Antibody variants against a Desulfovibrionaceae phosphotransferase

The target is a phosphotransferase from Desulfovibrionaceae, possibly a single domain of it, and the binder is an antibody Fv with a heavy and a light chain. All structures and binding outcomes here are computed rather than measured.

Target sequence: MATLDEKIAELNRKYAAALGGRVAEIEAHLKAYESGGTANDLEKLYKAAHAVAGSARTFGLPEVTLKAKELELAARDYSDTKILHEKLSALKDCISS

Starting design: VH: QVQLQESGPGLVKPSETLSLTCTVSGFSVSDPNWHWVRQAPGKGLEWLGVIGSGGTTNYNTPFTSRLTISVDTSKNQFSLKLSSVTAADTAVYYCARLTSKDPDHWGQGTLVTVSS VL: EIVLTQSPDFQSVTPKEKVTITCRASQSVIIFLHWYQQKPDQSPKLLIKHASTLMSGIPSRFSGSGSGTDFTLTINSLEAEDAATYYCQQNFEYPFTFGQGTKLEIK

Residues are numbered sequentially along each chain, not by an antibody scheme. The starting design sits on the target's Gly36 to Asn40, where a short loop links two helices. Heavy Asn33 and light Tyr94 hydrogen-bond to the backbone there, light Phe96 rests against target Thr38, and light Asn91 and Phe92 form backbone-to-backbone bonds with target Ala39 and Asn40. Nearby, the target's loop residue Tyr78 meets heavy Lys101, light Phe32 and light His50. This design is the first running best.

Trial 1. Gain, loss or no change from light Y94F/F96V?

Result: A large predicted loss. In CDR-L3, Phe94 lacks the hydroxyl that let tyrosine bond to target Gly36 and Gly37, and Val96 replaces the ring that lay against Thr38. The variant cannot be placed reliably on the target, so its contacts are unknown, and either substitution could be responsible. The starting design stays.

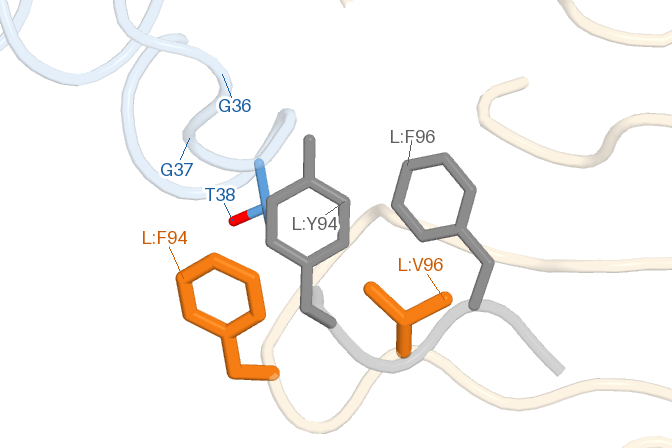
Light Y94F/F96V beside target Gly36, Gly37 and Thr38, with old side chains gray, new ones orange and target residues blue. These views use one predicted model apiece and draw its polar contacts as dashes; the text counts only contacts that most of the models share.

Trial 2. Does heavy N33F/light F32Y leave binding better or worse than the running best?

Result: Far better, as modelled. In CDR-H1, heavy Phe33 gives up a hydrogen bond to target Gly36 but spreads across Tyr33, Glu34, Gly36 and Gly37. In CDR-L1, light Tyr32 keeps the ring contacts with target Ala39 and Tyr78 and adds a hydrogen bond to Glu43. Broader packing and a well-placed hydroxyl may both help. The pair is carried forward.

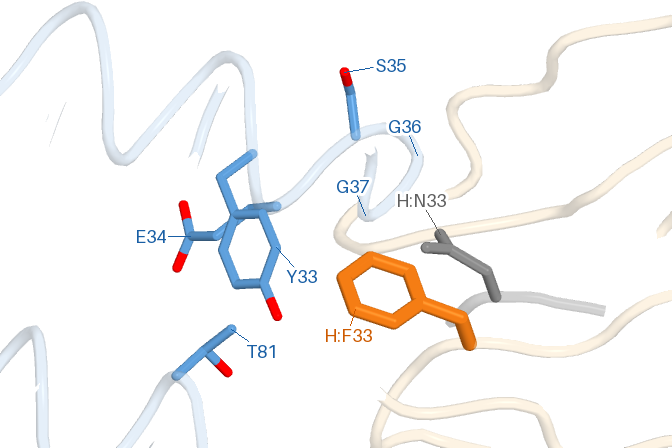
Heavy N33F with target Tyr33 through Gly37 and Thr81.

Trial 3. Will heavy P32I/light Y94W let the binder engage the target more strongly?

Result: No, less strongly in the prediction. Heavy Ile32 reaches target Asp80, where proline had no lasting contact, but offers that charge only hydrocarbon. Light Trp94 still covers target Gly36 and Thr38 but loses the hydrogen bond to Gly36, and heavy Ser53 lets go of target Glu34. The missing bonds may explain the decline. Neither substitution is kept.

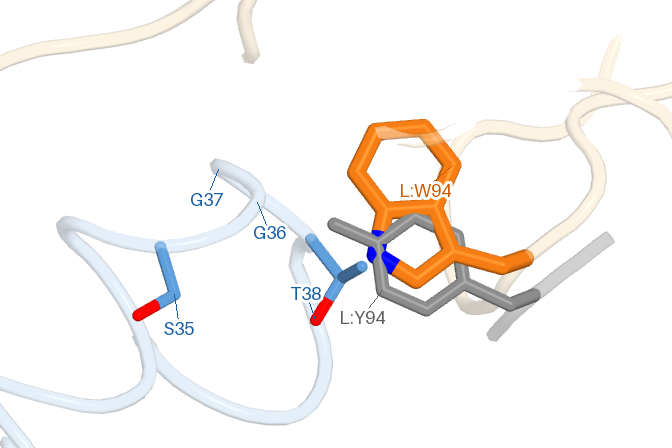
Light Y94W with target Ser35 through Thr38.

Trial 4. Gain, loss or no change from heavy P32R/V50Q?

Result: A predicted loss. Arg32 forms a salt bridge with target Asp80, while Gln50 in CDR-H2, like valine, only grazes the target. Elsewhere heavy Phe33 gains target Thr81, but heavy Ser53 parts from target Glu34 and heavy Ser100 from target Tyr78. The new charge pair apparently cannot offset these shifts, and both substitutions are dropped.

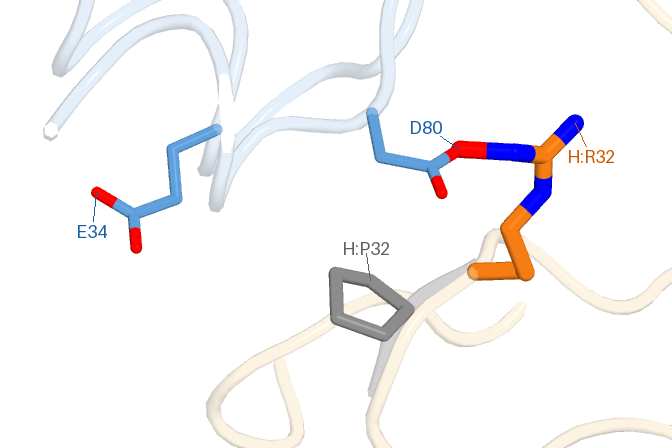
Heavy P32R with target Glu34 and Asp80.

Trial 5. Is binding better or worse than the running best with heavy K101L?

Result: Worse, by prediction. Lys101 in CDR-H3 lies against target Tyr78, whereas leucine hardly reaches it. Lysine's long, flexible chain probably fits along the ring better than a shorter, branched one, so added hydrophobicity need not improve packing. Lysine stays.

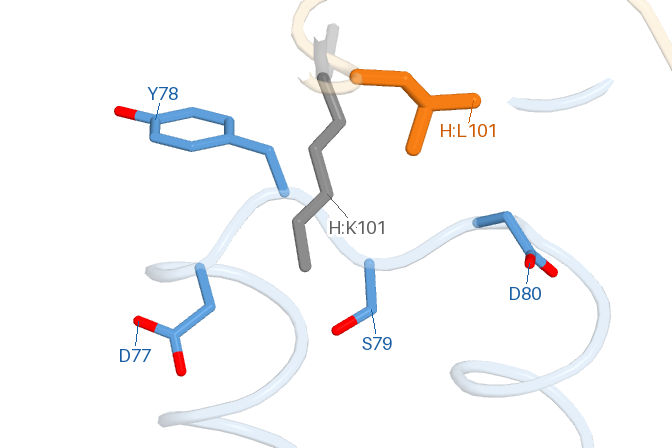
Heavy K101L with target Asp77 through Asp80.

Trial 6. Will heavy S53T/T56I strengthen the binder's hold?

Result: No, a weaker hold is expected. Both CDR-H2 positions keep their contacts, Thr53 with target Glu34 and Ile56 with target Ser35. Heavy Ser100 slips off target Tyr78, but the local contacts do not explain the decline. The running best is unchanged.

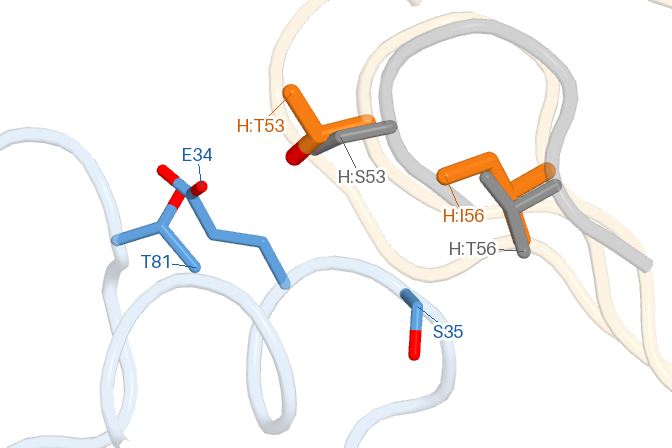
Heavy S53T/T56I with target Glu34, Ser35 and Thr81.

Trial 7. Gain, loss or no change from heavy S100W/light N91R?

Result: A computed loss. Heavy Trp100 trades serine's hydrogen bond to target Tyr33 for one to the Gly37 backbone, and presses against Tyr33, Thr38, Ala39, Leu42 and Tyr78. Light Arg91 keeps the backbone bond to target Ala39, and heavy Lys101 gains a salt bridge with target Asp77. These richer contacts do not account for the outcome, though crowding by two large side chains might. Neither is kept.

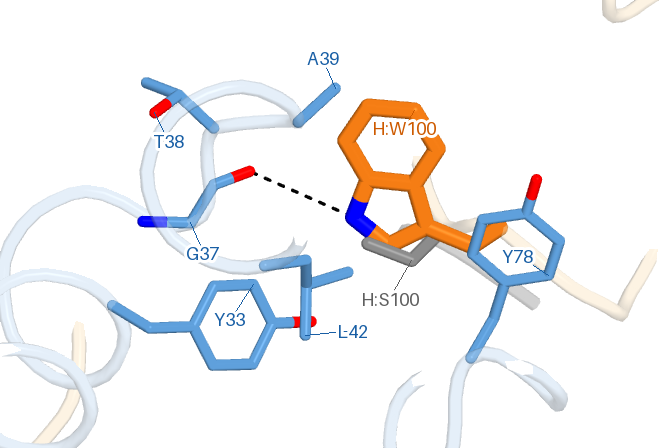
Heavy S100W with target Tyr33, Gly37, Thr38, Ala39, Leu42 and Tyr78.

Trial 8. Does light Y32R/N91I bind better or worse than the running best?

Result: Far worse, in the prediction. Arg32 still meets target Ala39 and Tyr78 and replaces the hydrogen bond to Glu43 with a salt bridge. Ile91 retains the backbone bond to target Ala39 and also touches Tyr78. The contacts give no clear cause, but losing the ring at 32 or adding a branched side chain at 91 could spoil the fit. Both are set aside.

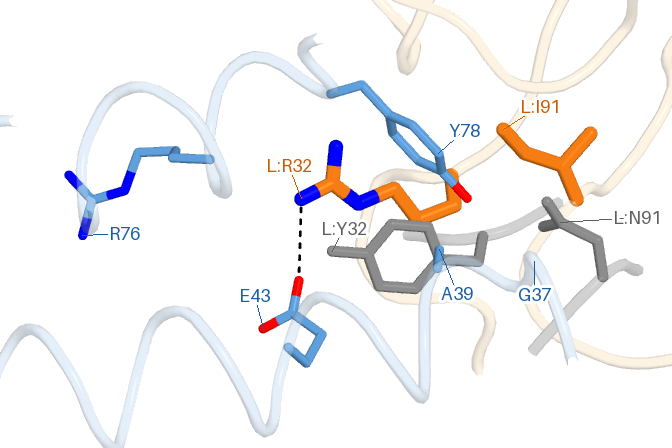
Light Y32R/N91I with target Ala39, Glu43 and Tyr78.

Trial 9. Will heavy G52L/S100Y let the binder engage the target more strongly?

Result: No, less strongly as modelled. Leu52 contacts target Gly36, where glycine only brushed Glu34 and Ser35. Tyr100 loses serine's bond to target Tyr33 and scarcely meets Tyr78. Heavy Phe33 also loses target Tyr33, and heavy Ser53 loses target Glu34, suggesting that the extra bulk displaces neighbours. The running best stands.

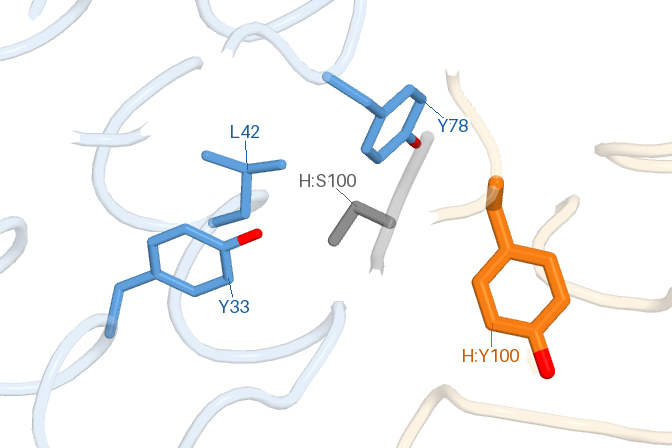
Heavy S100Y with target Tyr33, Leu42 and Tyr78.

Trial 10. Gain, loss or no change from light F92N/F96N?

Result: A large loss is predicted. In the running best, Phe92 covers target Ala39 and Asn40, and Phe96 meets target Thr38. With small polar asparagines in their place, no dependable model of the complex emerges. At least one ring probably helps seat CDR-L3, and both phenylalanines stay.

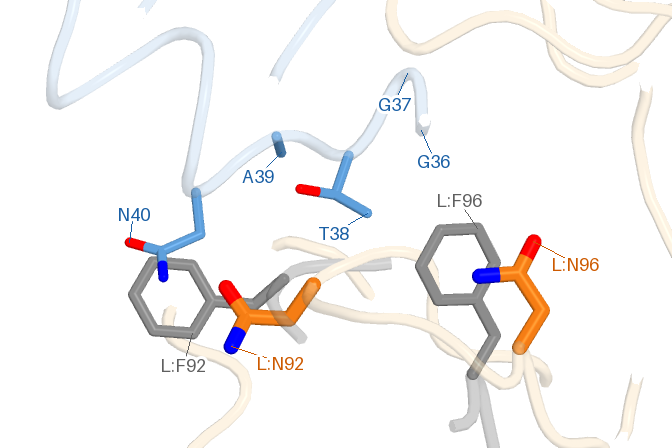
Light F92N/F96N with target Gly36 through Asn40.

Trial 11. Does heavy G52R leave binding better or worse than the running best?

Result: Worse, as computed. Arg52 lies against target Ser35 and Gly36 and bonds to the Ser35 backbone. However, heavy Phe33 loses target Tyr33 and Glu34, and heavy Ser53 loses its backbone bond to Glu34. Similar losses accompanied leucine here, so glycine probably leaves room for a close approach. It is retained.

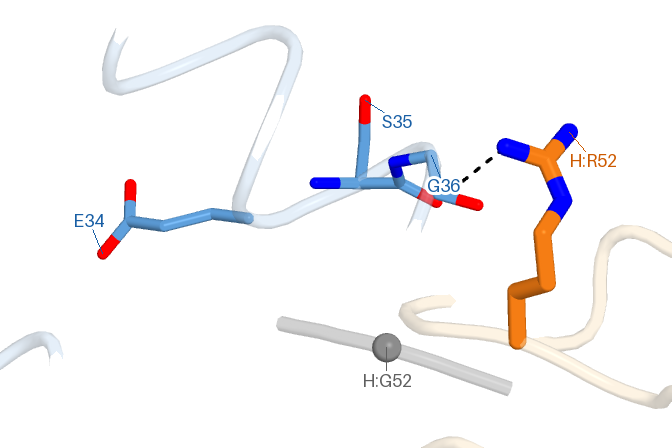
Heavy G52R with target Glu34, Ser35 and Gly36.

Trial 12. Will heavy K101Y/light I30N give a stronger hold on the target?

Result: No, the predicted hold is weaker. Heavy Tyr101 extends from target Tyr78 to Ser79 and Asp80, and light Asn30 bonds to target Glu43, where isoleucine had no consistent contact. The added contacts leave the decline unexplained, although removing a positive charge near target Asp77 and Asp80 may matter. Neither substitution is adopted.

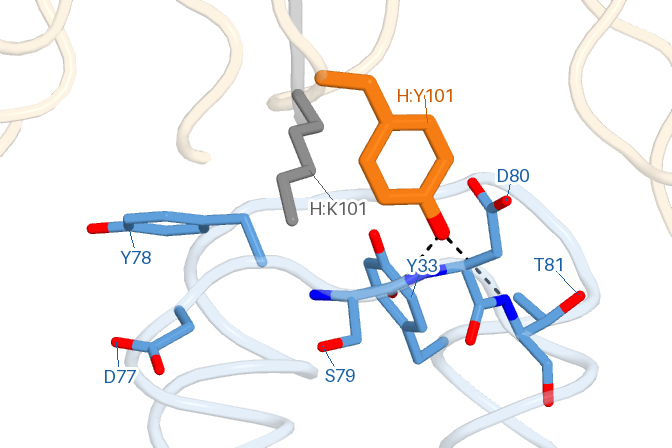
Heavy K101Y with target Tyr33 and Asp77 through Thr81.

Trial 13. Gain, loss or no change from light Y94N?

Result: A predicted gain. Asn94 no longer lies against target Gly36 but preserves the hydrogen bond to its backbone and the contact with Thr38. Heavy Phe33 also reaches target Thr81. A compact amide seems to supply the bond while fitting this tight turn more easily than a ring. The variant becomes the running best.

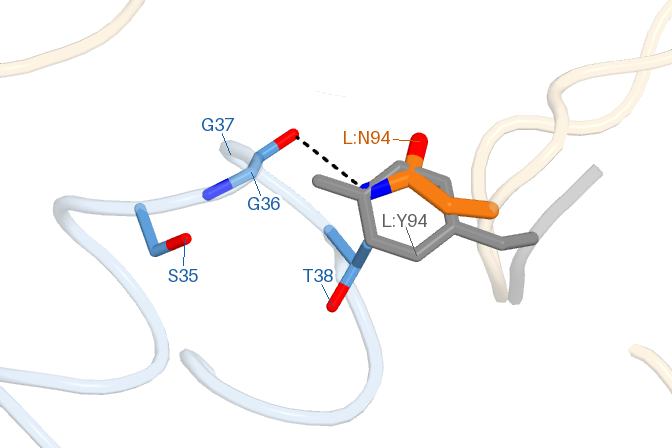
Light Y94N with target Ser35 through Thr38.

Trial 14. Is binding better or worse than the running best with heavy S100V/light N91G?

Result: Better, by prediction. Where serine met only target Tyr78, heavy Val100 nestles among Thr38, Ala39, Leu42 and Tyr78, a largely nonpolar patch. Light Gly91 keeps the backbone bond to target Ala39, which needs no side chain. Heavy Asp31 gains a salt bridge with target Lys82, while light Ile30 and Phe92 pick up target Glu43 and Ala39, respectively. Valine may fill the patch as glycine frees space, but their effects are not separated. Both are carried forward.

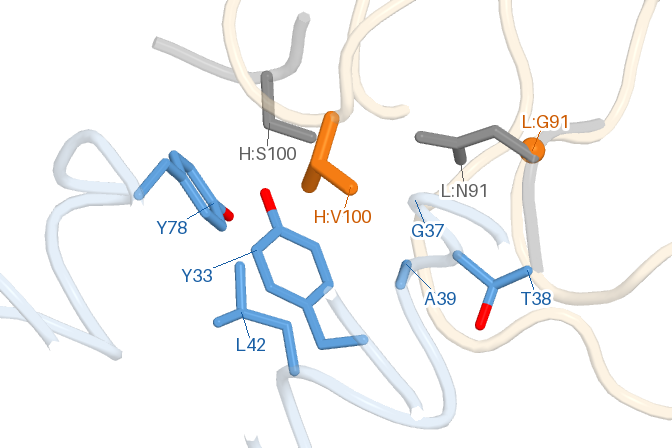
Heavy S100V/light N91G with target Thr38, Ala39, Leu42 and Tyr78.

Trial 15. Will heavy V50Q let the binder engage the target more strongly?

Result: No, about as strongly in the model. Gln50 maintains contact with target Gly36 and adds a hydrogen bond to the Ser35 backbone. Meanwhile light Asn94 loses its bond to target Gly36, and both it and light Phe96 leave Thr38. The changes plausibly cancel, and valine stays.

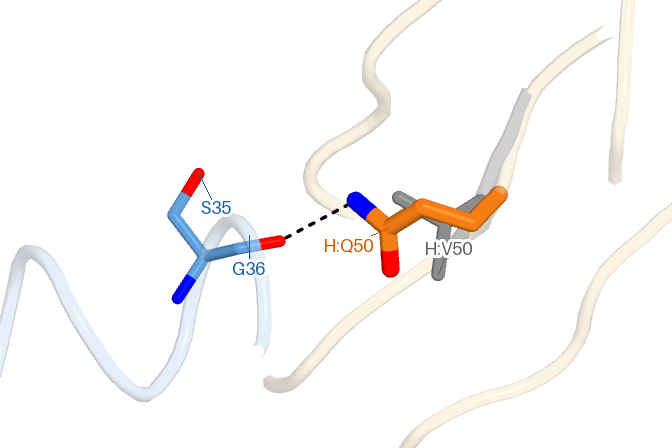
Heavy V50Q with target Ser35 and Gly36.

Trial 16. Gain, loss or no change from heavy T56E?

Result: Essentially no change is predicted. Glu56 rests against target Ser35 as threonine did, and its charge finds no partner, which may be why it makes little difference. Threonine is kept.

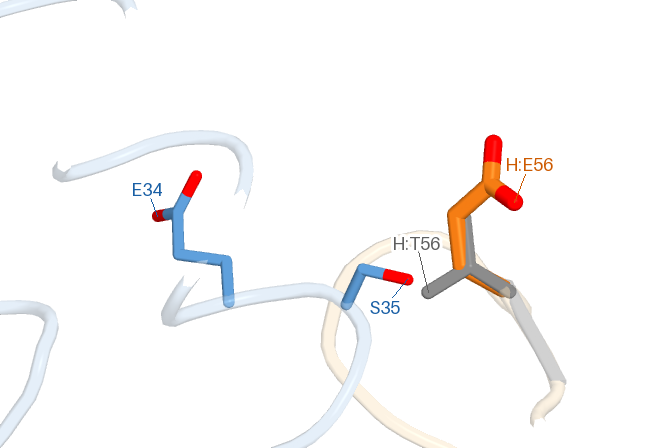
Heavy T56E with target Glu34 and Ser35.

The best design overall comes from trial 14. It carries heavy N33F/S100V and light F32Y/N91G/Y94N, has a confidently modelled interface, and is predicted to bind far better than the start.

Final design: VH: QVQLQESGPGLVKPSETLSLTCTVSGFSVSDPFWHWVRQAPGKGLEWLGVIGSGGTTNYNTPFTSRLTISVDTSKNQFSLKLSSVTAADTAVYYCARLTVKDPDHWGQGTLVTVSS VL: EIVLTQSPDFQSVTPKEKVTITCRASQSVIIYLHWYQQKPDQSPKLLIKHASTLMSGIPSRFSGSGSGTDFTLTINSLEAEDAATYYCQQGFENPFTFGQGTKLEIK

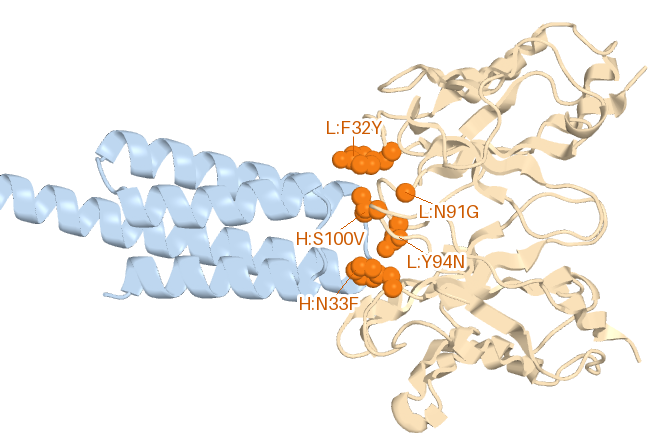
The whole final complex, with the target pale blue, the binder pale orange and side chains that differ from the start as orange spheres.

What does this target want from a binder? The predictions favor close packing and backbone hydrogen bonds along the target's Tyr33 to Asn40, with Tyr78 held alongside. On the heavy chain, that means an aromatic Phe33 over the glycine turn, a small nonpolar Val100 by target Leu42, and a long Lys101 against target Tyr78. Heavy Gly52 appears to leave room for Ser53 to bond to target Glu34, while heavy Asn58 and Asp31 provide polar links to target Ser35 and Lys82.

On the light chain, they favor Tyr32 with its ring and its bond to target Glu43, a minimal residue at 91, a compact hydrogen-bond donor at 94, and phenylalanines at 92 and 96. The preferences at heavy 52, heavy 101 and light 94 rest on single substitutions and are the clearest; the other tested preferences come from pairs. Heavy 50 tolerates glutamine and heavy 56 glutamate, without predicted benefit.

The predictions disfavor variants with bulk at heavy 52, large rings at heavy 100, or the light chain's rings at 32, 92 and 96 removed. An extra contact or salt bridge is no assurance of better predicted binding, especially when it displaces contacts already in place.